Mutating a minibinder against a Mucilaginibacter helix-turn-helix domain

The target, a helix-turn-helix domain protein from Mucilaginibacter: MVSDLDKGILIQFGKRLKYLRQSKNLTYRKMALLCNVEYADIQRYETGKVNITLLSLGELAKALEVDPQELLNFKETLPDLKT

The starting design, a 94-residue minibinder: SLSLEELEDLIDKEIDAIFTLISKAQDEAQAKAKKEGRKPTADEVIDVFEKLRKEAGMPDSKLVKEFLKEFKKLDGADMSPSQIAKLLDKIAAQ

Computed backbone of the complex, before any changes:
């Protein structure tokens, strides 16, 4: 099976973050105003190339007004027939 | 007609787009130069950025022009993402 799960957890986190941010119509800069994460770091997380701390994940969840577990709900972002 | 909020949103979206493309260009130039055992130059990053900008249909705006001018002047190929973001924000505030 070749899927987004084979690309690694950081890539899936980046896609989930982008999905939630865009659904709230937030730019990186506007999102950074709502938490203690620089917009350069938010963009880097979305690339899937950079790991995130739990505290930073909490800051992103605060800015998005979601429970932190929603940032880890990769299934919802990339639904497929195997759900 | 655009409200002040809508104009600020458009500017923020342009800044986000420029930052995304320069970050991608820097990564691409770094990967290529690494295969040759060297560091990329600012001009190499700018060349990749211009390719990506044209592919994305992004206009060669005043903000793009001034950012790339300062990026080259400051040897931006060696700058961190945070340093690049601060440079872009500074130019956008002018």
């Amino acid at each position: 099976m070749v899927s987004d799960l084979d690309k690694g957890i950081l890539i899936q986190f980046g896609k989930r973050l982008k999905y939630l941010r865009q659904s709230k119509n937030l730019t990186y800069r506007k999102m950074a105003l709502l938490c203690n994460v620089e917009y350069a770091d938010i963009q880097r997380y979305e690339t899937g190339k950079v790991n995130i701390t739990l505290l930073s994940l909490g800051e992103l969840a605060k800015a998005l007004e979601v429970d932190p577990q929603e940032l880890l709900n990769f299934k919802e972002t990339l639904p497929d027939l195997k759900t | 007609s655009l409200s002040l909020e809508e104009l600020e949103d458009l500017i923020d979206k342009e800044i986000d787009a420029i930052f995304t493309l320069i970050s991608k260009a820097q990564d691409e130039a770094q990967a290529k130069a690494k295969k040759e055992g060297r560091k990329p130059t600012a001009d190499e990053v700018i060349d990749v950025f211009e390719k990506l900008r044209k592919e994305a249909g992004m206009p060669d705006s005043k903000l793009v022009k001034e950012f790339l001018k300062e990026f080259k002047k400051l040897d931006g190929a060696d700058m961190s993402p945070s340093q690049i973001a601060k440079l872009l924000d500074k130019i956008a505030a002018q």

The site on the target was mostly helical and rich in positive charge. It comprised Lys18, Arg21, Tyr28, Arg29, Lys30, Tyr39, Ala40, Gln43, Arg44 and Thr47, plus Leu26, Thr27 and Lys49 in loops. The binder met it with its first and fourth helices. All structures and binding outcomes here were computed, and none was measured.

Trial 1 introduced D16E, F19G and D89E into the starting design and produced a large loss in predicted binding. The binder's Asp16 had hydrogen-bonded to the backbone of target Tyr28, Phe19 had rested against Tyr39, Ala40 and Gln43, and Asp89 had engaged Arg29 and Tyr39. The variant could not be placed reliably. Glycine removes packing and destabilizes helices, while glutamate shifts a charge outward, so any of the three could have been responsible.

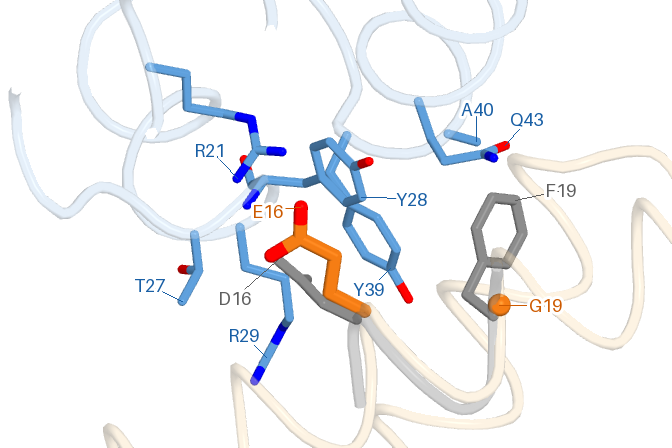
D16E and F19G laid onto the earlier pose near target Tyr28, Tyr39 and Gln43, with old side chains gray, new ones orange and target residues blue. Only one of the repeated predictions is pictured each time, with dashes for its possible hydrogen bonds; the description keeps to bonds found in a majority of the models.

In trial 2, T20D was expected to strengthen the complex greatly, and it was carried forward. The binder's Thr20 had only grazed target Tyr28 and Gln43. Aspartate hydrogen-bonded to both, leaned against Tyr28 and formed a salt bridge with Lys18. Binder Asp16 also gained a salt bridge with target Arg21 and Ala85 reached Ala40, although Ser82 lost its hydrogen bond to Glu38. A carboxylate probably suited this spot because it could pair with the lysine while accepting hydrogen bonds.

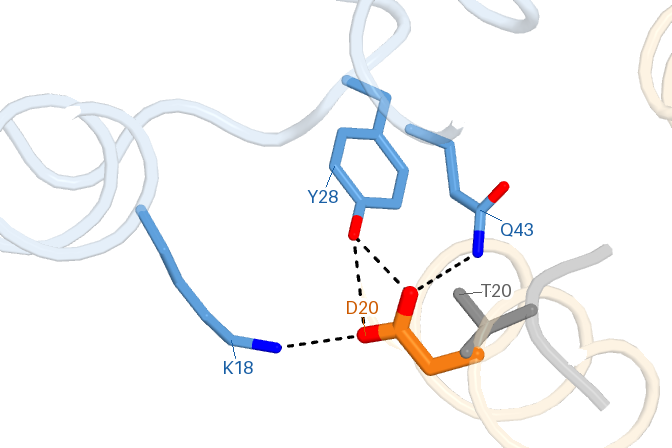
T20D with target Lys18, Tyr28 and Gln43.

After D12L, F19N and P81V in trial 3, predicted affinity stood far below that of the best design so far. The binder's Asp12 had paired with target Arg29, Phe19 had covered Tyr39 and its neighbors, and Pro81 had touched Ala40 and Arg44. No dependable pose emerged. Removing a charge and making a packing residue polar were both plausible causes, but were not separated.

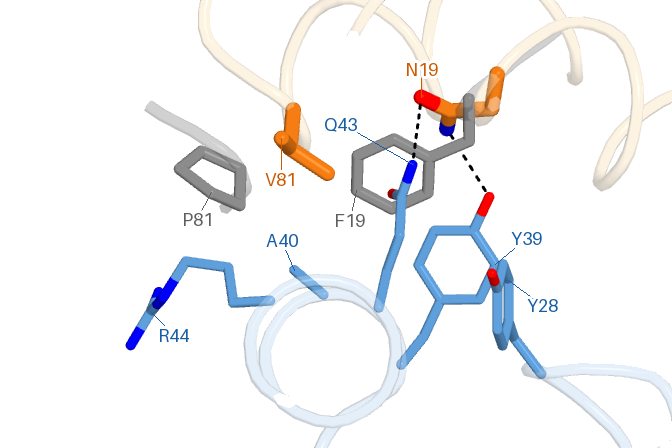
F19N and P81V with target Tyr39, Ala40, Gln43 and Arg44.

The S3A, F19M and P81S substitutions of trial 4 enhanced modelled affinity, and all three were kept. Binder position 3 made no lasting target contact in either form. Met19 lay against target Tyr39, Ala40 and Gln43, as phenylalanine had, while Ser81 stayed against Arg44 and added a hydrogen bond to Gln43, which proline's side chain cannot make. Binder Ile15 gained contact with Tyr39, and Ala85 lost Ala40. The new hydrogen bond and a more flexible side chain at 19 may both have helped, though the credit belonged to the set.

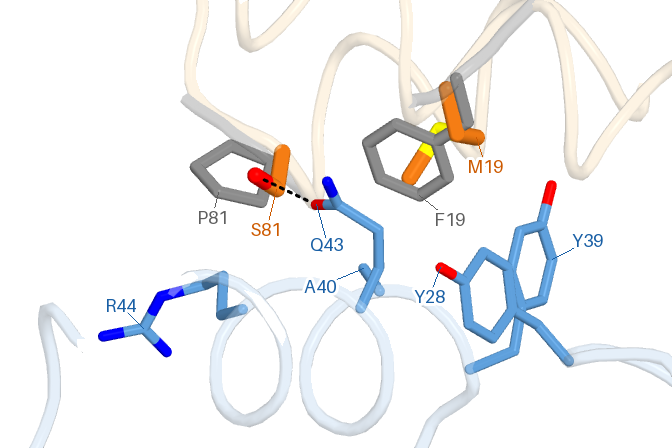
F19M and P81S with target Tyr39, Ala40, Gln43 and Arg44.

By the model's account, D27E, K62A and D78N in trial 5 likely diminished binding. The binder's Glu27 preserved the salt bridge that aspartate had made with target Lys49, and added some packing against it. Positions 62 and 78 had no steady contact before or after. The contacts did not explain the decline.

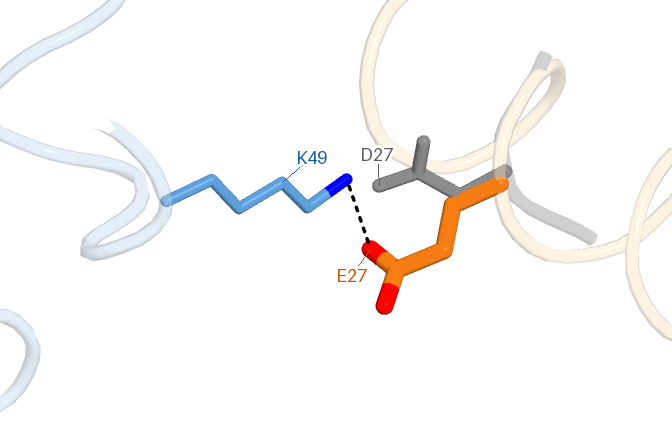
D27E with target Lys49.

I'd call trial 6, with M19F, D20S and D27Y, a heavy loser for predicted binding. The binder gave up the charges that had paired Asp20 with target Lys18 and Asp27 with Lys49, and the model found no convincing pose. Phenylalanine had already been accommodated at 19, so I suspected the missing carboxylates more.

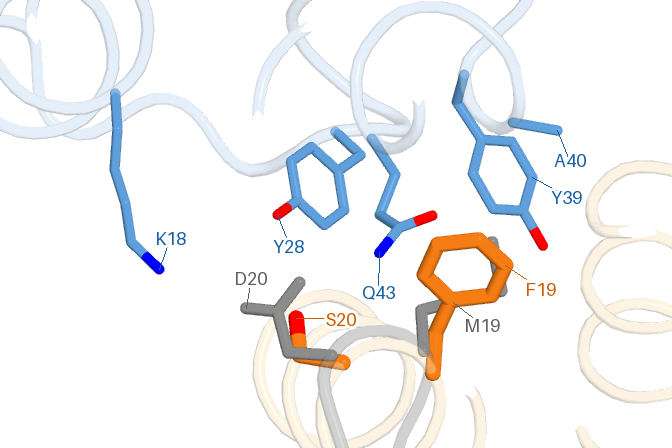
M19F and D20S laid onto the earlier pose near target Lys18, Tyr28, Tyr39 and Gln43.

Introduced in trial 7, L2K produced essentially no change in predicted binding and was not kept. Neither leucine nor lysine at this end of the binder made steady contact with the target, which probably explained the indifference.

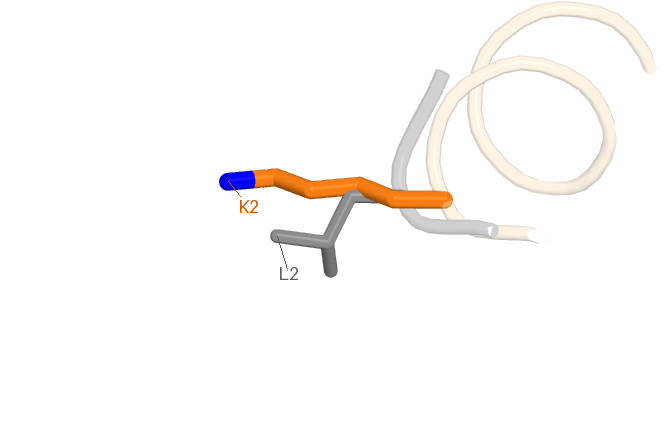
L2K, with no target residue close enough to draw.

Trial 8's D20Q, S81A and S82D were expected to weaken the complex severely. The binder's Asp20 had paired with target Lys18, Ser81 had hydrogen-bonded to Gln43, and Ser82 had just brushed Ala40. The variant's position was uncertain. Glutamine lacks the charge for the first interaction and alanine the hydroxyl for the second, so the losses may have compounded.

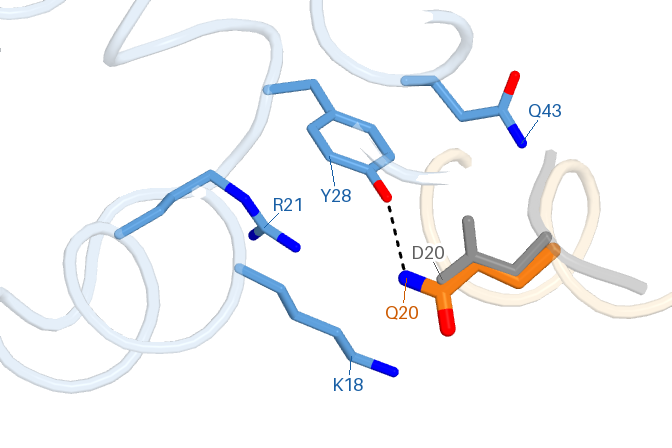
D20Q with target Lys18, Arg21, Tyr28 and Gln43.

With D12N, A85S and D89E in trial 9, computed affinity fell far short of the best design so far. The binder's Asp12 had bridged to target Arg29 and Lys30. Ala85 and Asp89 had both packed against and hydrogen-bonded to Tyr39, the alanine through its backbone, and Asp89 had also paired with Arg29. No reliable pose remained. Disturbing both partners of Arg29 may have been costly, although the serine could also have contributed.

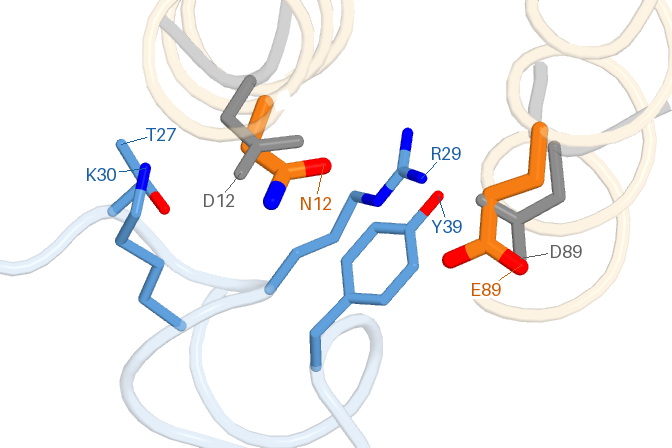
D12N and D89E laid onto the earlier pose near target Thr27, Arg29, Lys30 and Tyr39.

The D20T, P40A and D78N substitutions of trial 10 sharply reduced predicted affinity. The binder's Thr20 still hydrogen-bonded to target Tyr28, but lost the packing against it and the salt bridge with Lys18. Loop positions 40 and 78 made no regular target contact either way. Since this reversed the mutation of trial 2, the missing aspartate was the likeliest cause.

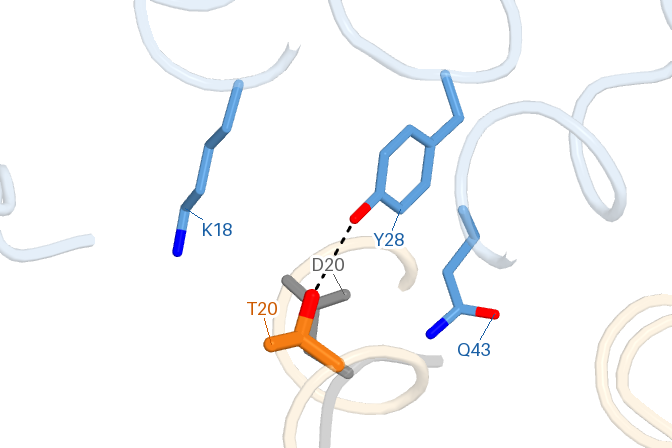
D20T with target Lys18, Tyr28 and Gln43.

From what the model said, A77S in trial 11 likely had no real effect on binding, and it was not adopted. This binder loop position held no persistent target contact as alanine or serine, so the hydroxyl apparently had nothing to add.

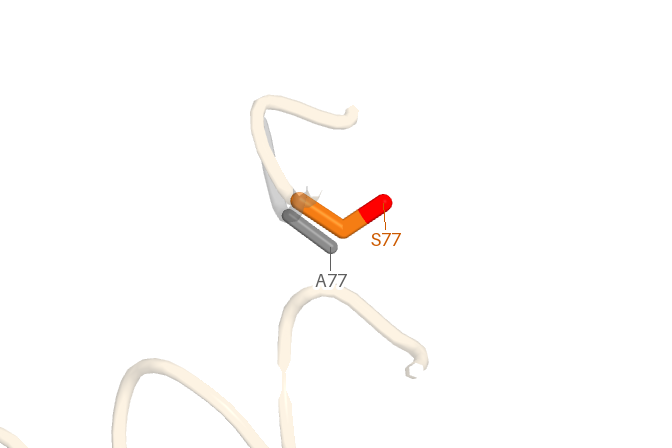
A77S, with no target residue near enough to show.

I'd call D27E, alone in trial 12, a big loser for modelled binding. The binder's salt bridge with target Lys49 survived, so the contacts offered no explanation. The extra methylene may have given a poorer geometry or a more mobile side chain. The drop exceeded that in trial 5, where the same mutation had two companions, a warning that effects need not simply add.

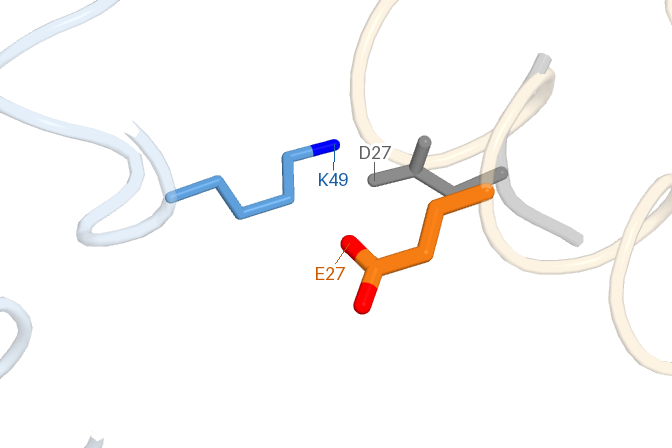
D27E on its own, with target Lys49.

Introducing D16Q, D20E and A85D in trial 13 produced a large predicted loss in binding. The binder's Asp16 had held target Arg21 and the Tyr28 backbone, Asp20 had held Lys18 and Tyr28, and Ala85 had sat against Tyr39. The variant lacked a trustworthy pose. Longer side chains at 16 and 20, the lost charge at 16 or a carboxylate pressed against the tyrosine could each have spoiled the fit.

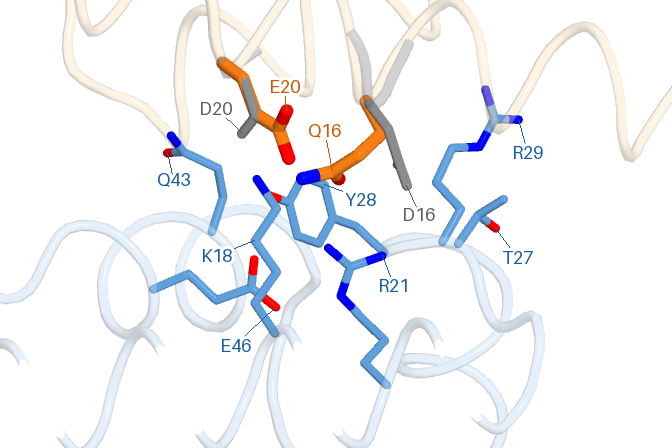
D16Q and D20E laid onto the earlier pose near target Lys18, Arg21 and Tyr28.

In trial 14, M19L was expected to weaken the complex. The binder's Leu19 still touched target Tyr39 and Gln43 but no longer Ala40, and binder Ser81 lost its hydrogen bond to Gln43. Both methionine and phenylalanine had reached Ala40, suggesting that the shorter leucine filled this space less well.

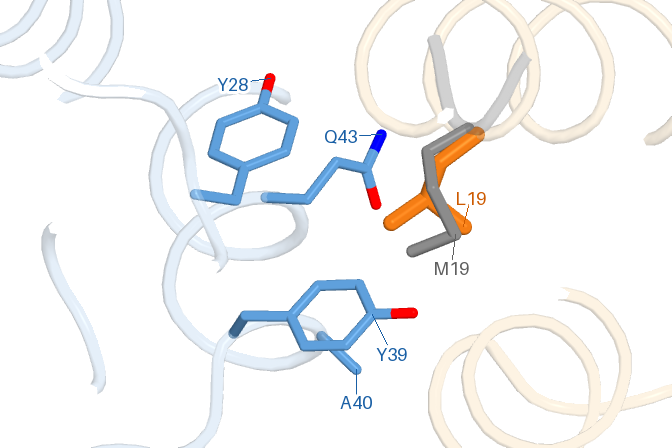
M19L with target Tyr28, Tyr39, Ala40 and Gln43.

With D27F in trial 15, predicted affinity was greatly diminished against the best design so far. Phenylalanine could not replace the binder's salt bridge with target Lys49, and the complex no longer modelled convincingly. Taken with the glutamate and tyrosine variants, this suggested that position 27 needed both negative charge and a short side chain.

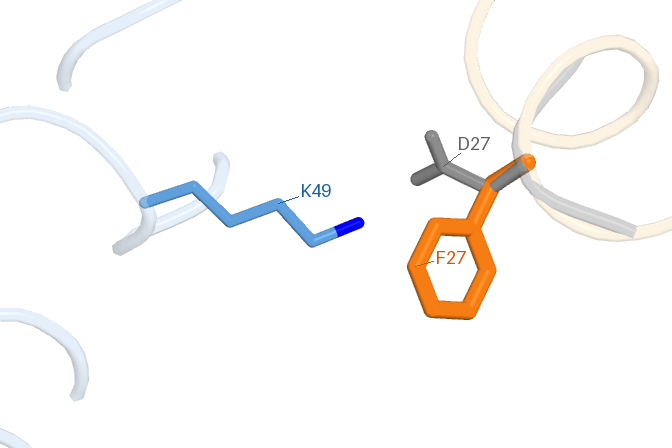
D27F with target Lys49.

The M19L, V48A and S81P substitutions of trial 16 strongly reduced computed affinity. The binder's Leu19 again missed target Ala40, and Pro81 touched Arg44 without bonding to Gln43. Position 48 had no steady target contact in either form. The loss was larger than with M19L alone, which had already broken that hydrogen bond, so the contacts did not account for the extra cost.

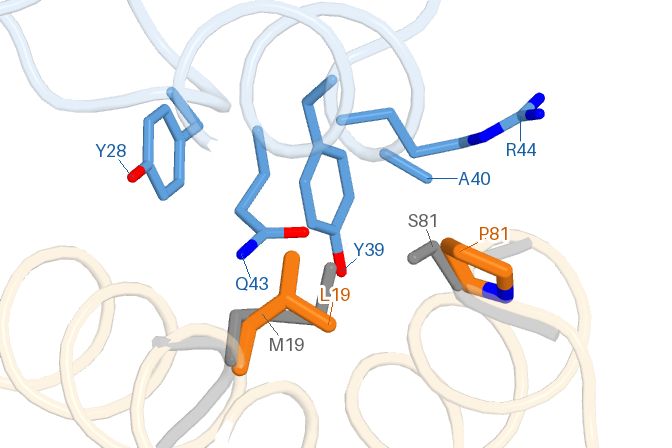
M19L and S81P with target Tyr39, Ala40, Gln43 and Arg44.

The best design overall came from trial 4 and carried S3A, F19M, T20D and P81S. It was predicted to bind far better than the start, with a confidently modelled interface.

Its sequence: SLALEELEDLIDKEIDAIMDLISKAQDEAQAKAKKEGRKPTADEVIDVFEKLRKEAGMPDSKLVKEFLKEFKKLDGADMSSSQIAKLLDKIAAQ

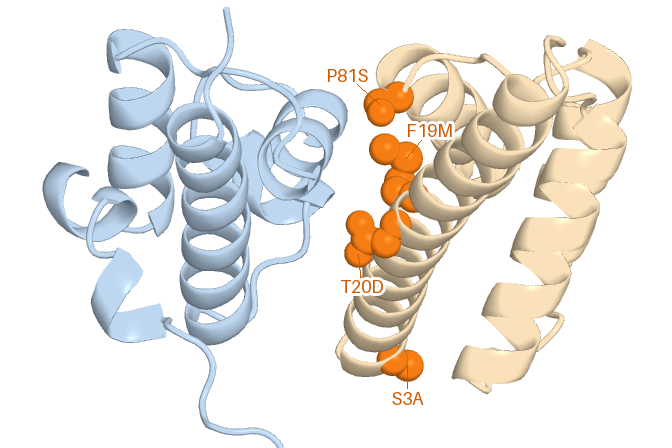
The final complex, with the target pale blue, the binder pale orange and side chains that differ from the start as orange spheres.

Against this target, the predictions favored a row of aspartates on the binder's first helix: Asp9 facing target Lys30, Asp12 facing Arg29 and Lys30, Asp16 facing Arg21 and the Tyr28 backbone, Asp20 facing Lys18 and Tyr28, and Asp27 facing Lys49. Single mutations supported Asp20 and Asp27 most directly, whereas Asp12 and Asp16 were changed only in combinations and Asp9 was never tested.

They also favored a long hydrophobic side chain at binder position 19, with methionine covering target Tyr39, Ala40 and Gln43 and binder Ile15 packing alongside. On the fourth helix, the preferred design offered a hydroxyl at 81 for target Gln43, a small alanine at 85 against Tyr39, and aspartate at 89 for Arg29 and Tyr39, though none was tested alone. The models argued against neutralizing the interface aspartates, against shortening the side chain at 19, and against assuming that glutamate can stand in for aspartate.